# Fitting a nanobody around a phenylalanine of ribonuclease P protein

A phenylalanine near the end of a helix marked this site on the ribonuclease P protein component from Chitinophagaceae. Beside it lay a hydrophobic patch of sheet and a short turn leading into a strand. The binder was a nanobody, and all structures and binding effects described here were predicted by a model, not observed in experiments.

Target sequence: MDTTKRYCFKKNEKIKSRKAIEHLFKSGNQFSNFPFKILWSLNETTPSCLQTGFAVSSKHFKKAVERNRIKRLMREAYRLQKNELKNQLIKNNKQLSVFFIYIGNELPKYNFIFEKTGNVLKRLLKILNDQQLNENN

Starting nanobody: QVQLVESGGGLVQAGGSLRLSCAASGSTSSINRMGWYRQAPGKERELVAAILLEVGFTYYADSVKGRFTISRDNAKNTVYLQMNSLKPEDTAVYYCAANLGSGVFDYWGQGTQVTVSS

Computed backbone of the complex, before any changes:
């Protein structure tokens, strides 16, 4: 085992593991921040990393092309805003898995998705920072 | 308090279908997530399907994807597992489970036996 490689590589920042997705549905924490439902799990295991997945509820979007369009907007908004959270996870030796589920009933404009994704990431950063403060007390 | 009662199990030939029901009662407005687990003899209990009740988003284990469908009725307090194209390896006790908040499933039914003969 090589513990000197404690950080995720860029390609490994997507939730692709069957076990990671299953874990989020078995025991993940959740909150809502319209238009998103968020499942998340924070662990102290190595390596430190931020892993994300994206889905669109088929309740309002039956066509795969529409769901894939929304997922592309979410991934781009996330990519542009993820670095502060990622850097804090590395600093704190934490692993965070996050699953973004779009639950809006309309095709969103990118600016709306960008703002709301930013709000989710700020909320996750606050959760991480609050947990770190409790651990230092 | 939440109580979960499963029904619909039984014996079926391979290739057949069954529909399991899980009725929740008690303080049901707080339920966030419901799921179906199964446990075959000599194996650990495994998550088969789950639904996030508020949003209707579903999860399926790879072994059942395309064959099983989790759904809920309009009253929100009953979930179903429609099991199609059943295989002998689907033989297990199936348990309904519910979560009222974040974290693990807190409430469990007594289980219902599903037996798929070859």
């Amino acid at each position: 085992m090589d513990t000197t490689k404690r950080y995720c590589f860029k390609k490994n920042e997507k939730i692709k593991s069957r076990k990671a997705i299953e874990h989020l549905f078995k025991s993940g924490n959740q909150f809502s921040n319209f238009p998103f439902k968020i499942l998340w799990s924070l662990n102290e295991t190595t390596p430190s990393c931020l892993q994300t997945g994206f889905a669109v509820s088929s309740k309002h979007f039956k066509k795969a092309v529409e769901r894939n369009r929304i997922k592309r907007l979410m991934r781009e908004a996330y990519r542009l805003q993820k670095n502060e959270l990622k850097n804090q996870l590395i600093k704190n030796n934490k692993q965070l898995s996050v699953f973004f589920i779009y639950i809006g009933n309309e095709l969103p404009k990118y600016n709306f998705i960008f703002e709301k994704t930013g709000n989710v990431l700020k909320r996750l950063l606050k959760i991480l920072n609050d947990q770190q403060l409790n651990e230092n007390n | 308090q939440v109580q979960l009662v499963e029904s619909g199990g039984g014996l079926v030939q391979a290739g057949g279908s069954l529909r399991l029901s899980c009725a929740a009662s008690g303080s049901t407005s707080s339920i966030n997530r419901m799921g179906w687990y199964r446990q075959a003899p000599g194996k650990e209990r495994e998550l088969v399907a789950a639904i996030l009740l508020e949003v209707g988003f579903t999860y399926y284990a790879d072994s059942v994807k395309g064959r099983f469908t989790i759904s809920r009725d309009n009253a929100k307090n009953t979930v179903y597992l429609q099991m199609n194209s059943l295989k002998p390896e689907d033989t297990a006790v199936y348990y309904c489970a519910a979560n009222l908040g974040s974290g693990v499933f807190d409430y469990w039914g007594q289980g219902t036996q599903v037996t798929v003969s070859s």

Numbering runs sequentially along each chain, without an antibody scheme. At the start, the binder's framework L47 and CDR2 residues L52, F57 and Y59 surrounded that phenylalanine, target F25, while CDR3 ran along target K26 to Q30. Each round mutated the current lead, the best design so far, and was compared with it.

## Around target F25 and the neighbouring turn

Round 1 tried L52W+S102T. Binder L52 had rested against target F25 and L39, while S102 in CDR3 touched target N29 and hydrogen-bonded to the Q30 backbone. On this prediction, the pair would make binding much weaker. No reliable pose emerged. Tryptophan may have been too bulky beside F25, though its effect was not separated from threonine's.

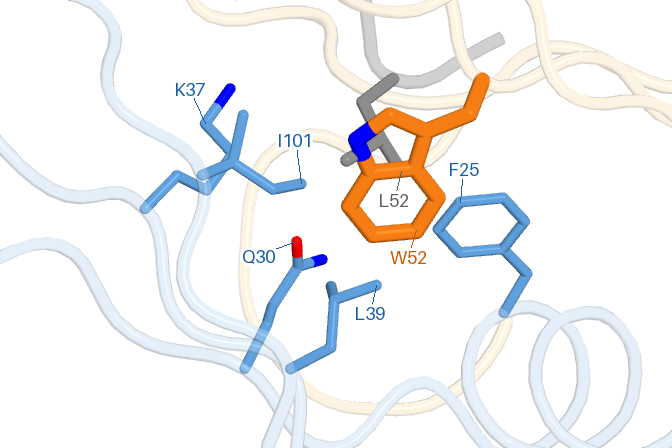
L52W near target F25 and L39, with the old side chain gray, the new one orange and target residues blue. Here and below, any dashes link polar atoms that lie close in one sampled model; the discussion ignores those that don't recur across predictions.

Round 2 made R33W in CDR1, where arginine had hydrogen-bonded to the backbone of target F25 and G28. Predicted binding with R33W worsened sharply, and the complex became uncertain. Arginine can donate several hydrogen bonds to carbonyls exposed at a helix end, which a rigid indole probably could not reproduce.

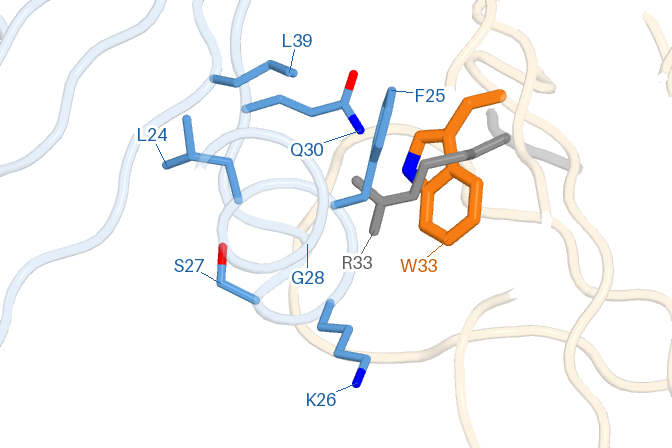
R33W beside target F25, G28 and Q30.

Round 3 tested G103Y in CDR3, whose glycine had shared a backbone hydrogen bond with target G28. Placed in the current lead, it shifted modelled binding very unfavorably, leaving no dependable pose. Glycine permits close approach and unusual backbone angles, and this contact may have needed either.

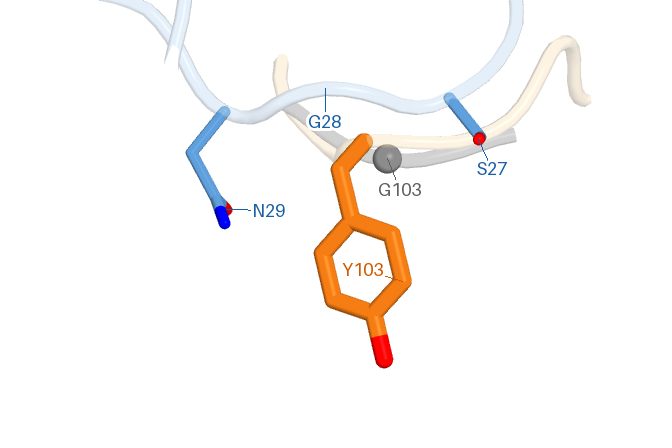
G103Y next to target S27, G28 and N29.

Round 4 combined R33I+V55Y, changing the arginine that held the target backbone and a CDR2 valine that lay against target I103. The prediction was for far weaker binding. The new contacts could not be trusted, but isoleucine's side chain cannot hydrogen-bond, so losing arginine was again a plausible cause. The larger tyrosine may have contributed.

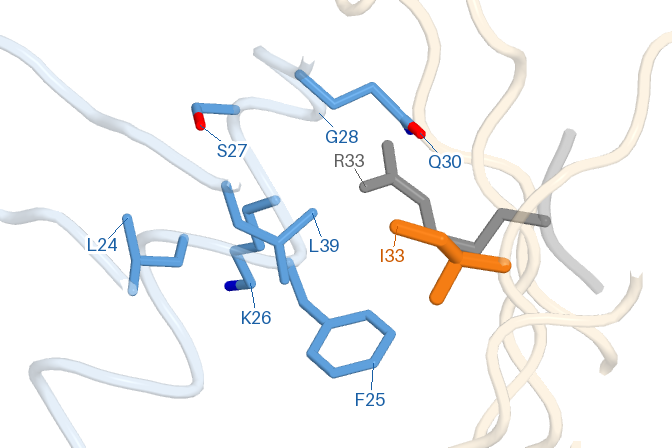
R33I with target F25, G28 and Q30.

Round 5 made Y59A in CDR2, where tyrosine had covered target I21, E22 and F25. Computed binding with Y59A fell steeply, and the nanobody had no convincing placement. A methyl group presumably could not replace a ring spanning three residues of the helix.

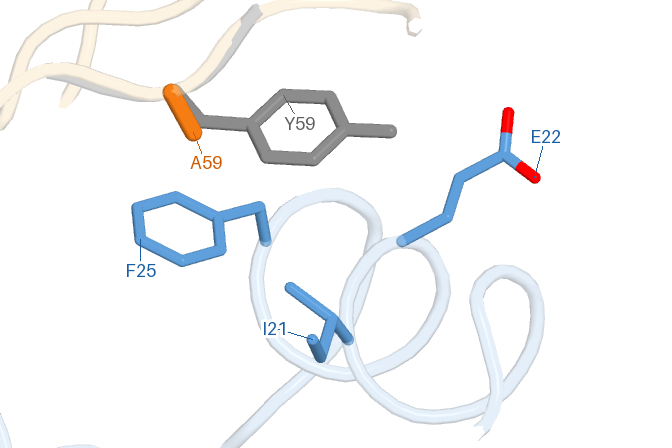
Y59A overlaid on the earlier pose, by target I21, E22 and F25.

Round 6 paired L52Y+G103A, at the leucine touching target F25 and L39 and the glycine bonded to target G28. In the current lead, they moved predicted binding strongly for the worse. The pose was unreliable. Both added bulk where space may have been scarce, and either could have been responsible.

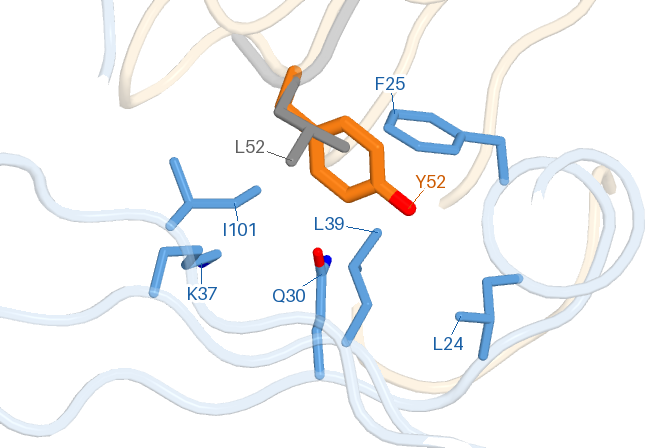
L52Y laid onto the earlier pose, near target F25, K37 and L39.

Round 7 introduced R33N+Y59K+G103N, altering two partners of the target backbone and the tyrosine on the target helix. According to the model, these would weaken binding greatly. No trustworthy complex resulted. All three positions had already proved sensitive individually, so the damage may have had several sources.

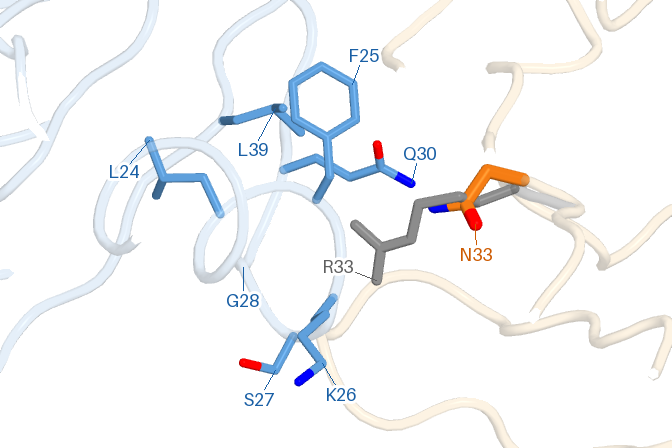
R33N superimposed on the earlier pose, beside target F25 and G28.

Round 8 tried Y59Q+G101H+G103M. Binder Y59 had lain on the target helix, G101 in CDR3 had grazed target Q30, and G103 had bonded to target G28. Predicted binding with this trio deteriorated badly, without a settled pose. Losing Y59 and G103 could have sufficed, so little was learned about G101.

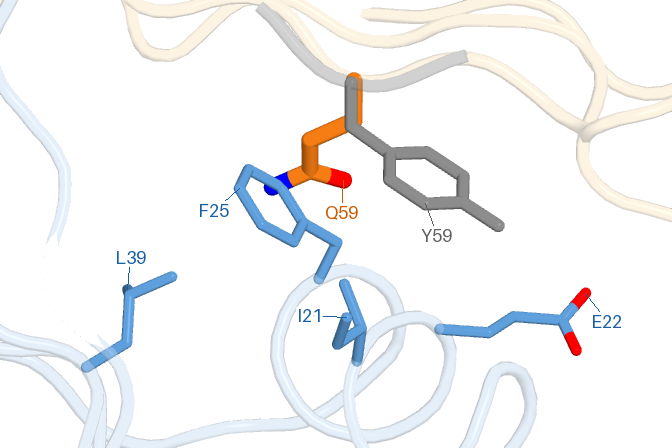
Y59Q overlaid on the earlier pose, against target I21, E22 and F25.

## The sheet face and the strand beyond the turn

Round 9 made F57V+S102M+G103R. In CDR2, F57 had nestled among target F25, A55, F99 and I101, while binder S102 and G103 held the target backbone at Q30 and G28. Added to the current lead, the mutations shifted computed binding very unfavorably. The geometry was uncertain. Valine may have underfilled the hydrophobic patch, but replacing G103 offered another explanation.

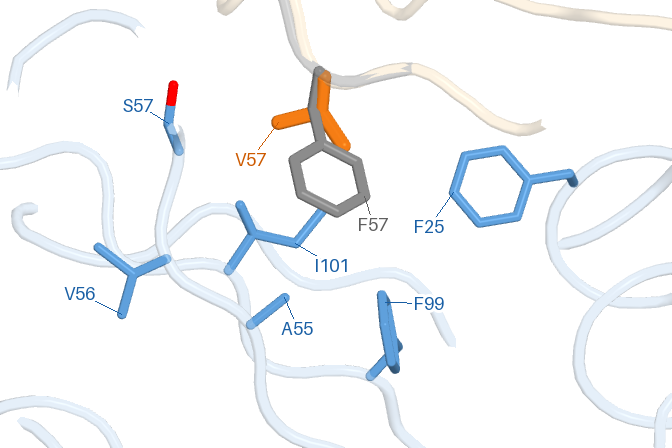
F57V laid onto the earlier pose, among target F25, A55, F99 and I101.

Round 10 tested R33L+S102H, replacing side chains that had bonded to the target backbone at F25, G28 and Q30. On this prediction, binding would be much weaker. No credible pose was found. Like isoleucine, leucine offered no side-chain donor, consistent with a need for arginine's hydrogen bonds, although histidine's share was unknown.

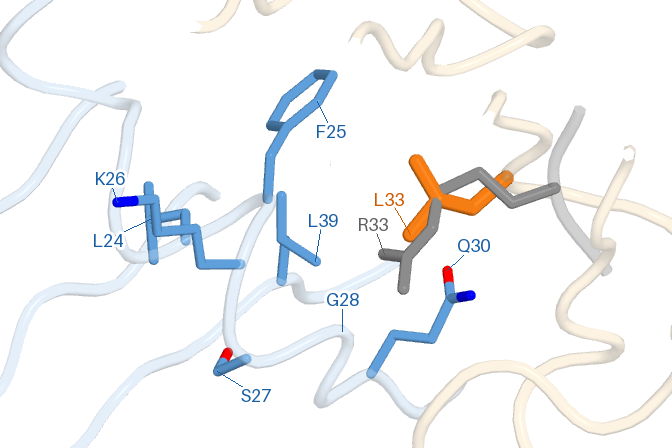
R33L near target F25, G28 and Q30.

Round 11 combined V55I+F57Y+S102R. The old residues had met, respectively, target I103, the hydrophobic patch, and target N29 and Q30. Modelled binding with these mutations worsened greatly, so the starting nanobody remained the current lead. Without a reliable pose the cause stayed open, though tyrosine might have pushed a hydroxyl into nonpolar surroundings.

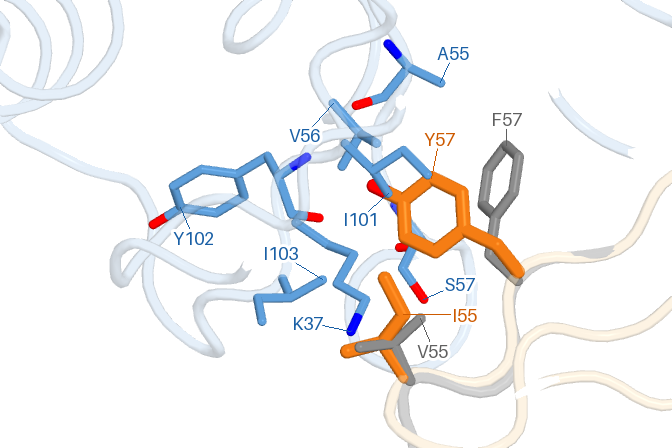
F57Y+V55I superimposed on the earlier pose, with target A55, I101 and I103.

Round 12 made E54D in CDR2, where glutamate had formed a salt bridge with target K37. Placed in the current lead, it shifted predicted binding favorably and was carried forward. Aspartate kept the bridge, and binder N32 gained a hydrogen bond to target Q30. Being one methylene shorter, aspartate may have held the charge with less flexibility or let the nearby loops settle differently.

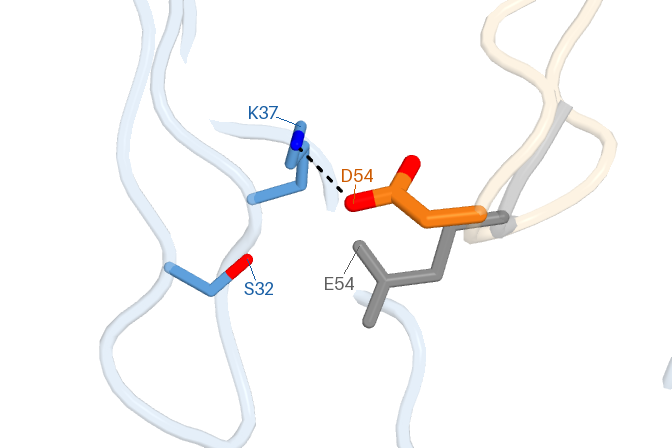
E54D beside target S32 and K37.

## CDR3 and the rim of the site

Round 13 introduced V55I+V104P+F105Y. Binder V55 had by then touched target K37 and I103, while V104 and F105 in CDR3 leaned on target S27 and K26, respectively. The model indicated stronger binding, and all three joined the current lead.

Binder I55 additionally reached target I101, P104 stayed on target S27, and Y105 kept target K26 while hydrogen-bonding to the F25 backbone. Binder A50 also met F25, although binder N32, Y37 and F57 lost their respective links to target Q30, K26 and S57. The extra hydrophobic reach and new hydroxyl were plausible contributors, but neither was isolated. The result also made V55I a less likely culprit in round 11.

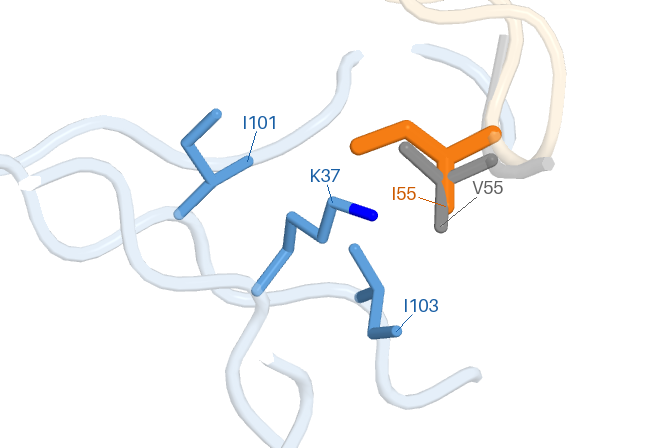
V55I against target K37, I101 and I103.

Round 14 tried L100T, at a CDR3 position with no consistent target contact. Predicted binding with L100T held about level, and the mutation was not kept. Threonine made no lasting contact either, while binder S102 traded its hydrogen bond to the target Q30 backbone for one to N29. Position 100 probably contributed little directly.

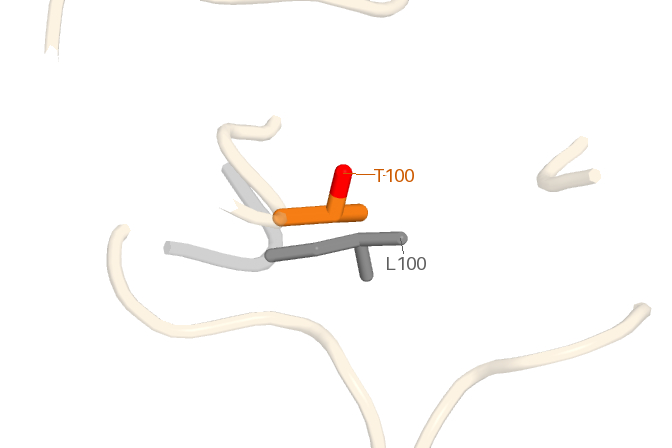
L100T, with no target residue close enough to be drawn.

Round 15 paired N32A+S102R. In CDR1, N32 had only brushed target Q30, whereas binder S102 touched target N29 and bonded to the Q30 backbone. In the current lead, the pair moved computed binding for the better, and both were retained.

Neither new residue made more than glancing contact, and binder P104 left target S27. However, binder R33 gained a hydrogen bond to target Q30, and binder G101 paired its backbone with that of Q30. The benefit therefore seemed indirect, perhaps from a loop adjustment, and could not be assigned to either mutation.

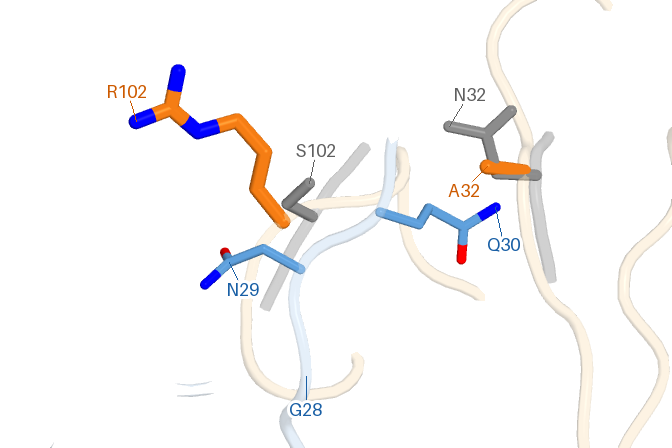
S102R+N32A near target G28, N29 and Q30.

## CDR2 across the helix and sheet

Round 16 made Y59I+R102K+Y105H. Binder Y59 had covered target I21, E22 and F25, R102 had skimmed target G28 and N29, and Y105 had engaged target K26 and the F25 backbone. On this prediction, the set would make binding weaker, and it was dropped.

Binder I59 and K102 kept their predecessors' partners, but H105 lost the backbone bond. Binder L47 moved from target F25 and K26 to E22, I55 lost target I101, and Y37 regained target K26. Binder K65 also approached the like-charged target R18. Poorer enclosure of F25 and charge repulsion may both have mattered.

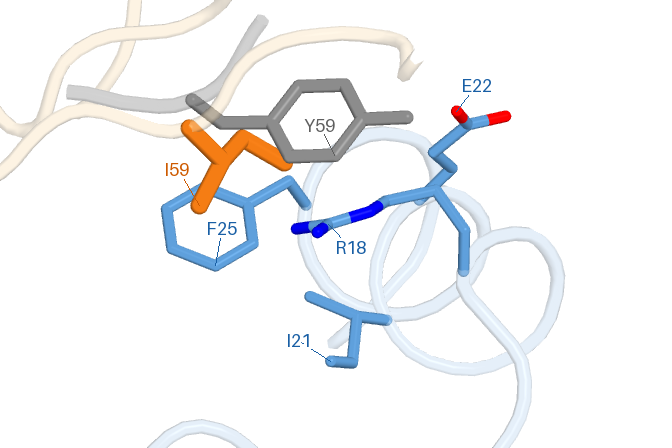
Y59I alongside target R18, I21, E22 and F25.

Round 17 tested D54Y+Y59D, at the salt bridge to target K37 and the ring on the target helix. Modelled binding with this pair worsened severely, leaving the current lead unchanged. No pose was dependable. One mutation removed the charge partnering K37 and the other introduced an acid near target E22, so both were plausible liabilities.

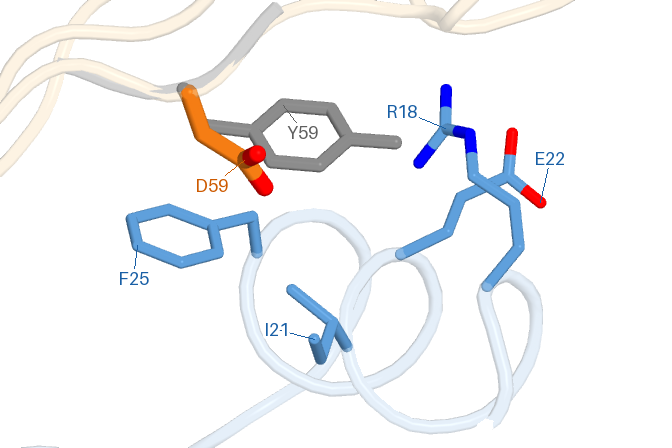
Y59D overlaid on the earlier pose, near target I21, E22 and F25.

Round 18 combined L52I+I55F+Y59E. Binder L52 had contacted target F25, K37 and L39, I55 had met target K37, I101 and I103, and Y59 had covered the helix. Placed in the current lead, they shifted predicted binding very unfavorably and were discarded. The placement was uncertain. An acid near target E22 was again suspect, though altered branching at 52 or bulk at 55 could also have hurt.

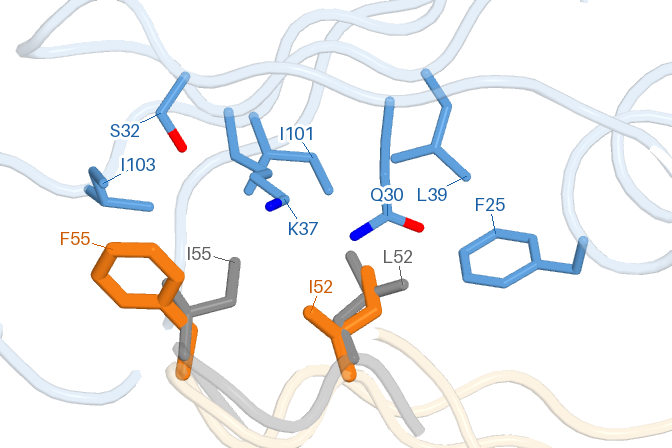
I55F+L52I laid onto the earlier pose, by target F25, K37, L39 and I103.

## The whole interface

The best design came from round 15 and carried N32A+E54D+V55I+S102R+V104P+F105Y. It was predicted to bind far better than the start, with a confidently modelled interface.

Final nanobody: QVQLVESGGGLVQAGGSLRLSCAASGSTSSIARMGWYRQAPGKERELVAAILLDIGFTYYADSVKGRFTISRDNAKNTVYLQMNSLKPEDTAVYYCAANLGRGPYDYWGQGTQVTVSS

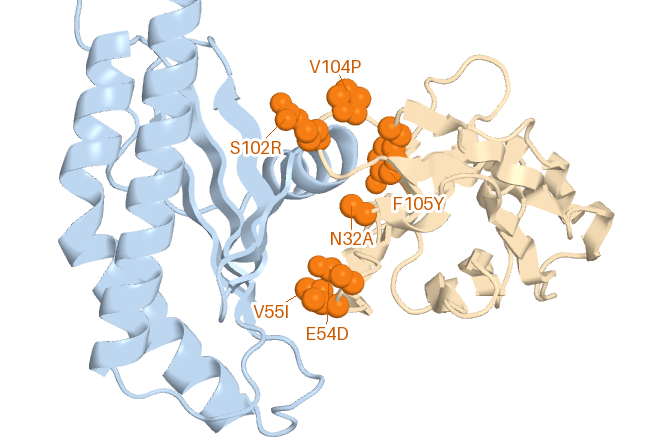
The final complex, with the target pale blue, the binder pale orange and side chains differing from the start as orange spheres.

The predictions favored a hydrophobic enclosure for target F25, built from binder L47, A50, L52, F57 and Y59, with medium-sized I55 extending across the sheet. Around it, they favored hydrogen bonds to the target backbone from arginine at binder position 33, tyrosine at 105, and glycines at 101 and 103. Acids met the target's basic residues: binder D54, preferred over glutamate, paired with K37, and binder D62, never varied, paired with R18.

The clearest things to avoid were replacing binder R33, trimming Y59 and enlarging G103, each supported by a single mutation. Aromatics at 52 or 55, substitutes for F57, acids at 59 and loss of the charge at 54 also accompanied much weaker predicted binding, but only in combinations, so those cautions were less certain. Binder positions 32, 100, 102 and 104, which ended with little target contact, appeared to leave more room for variation.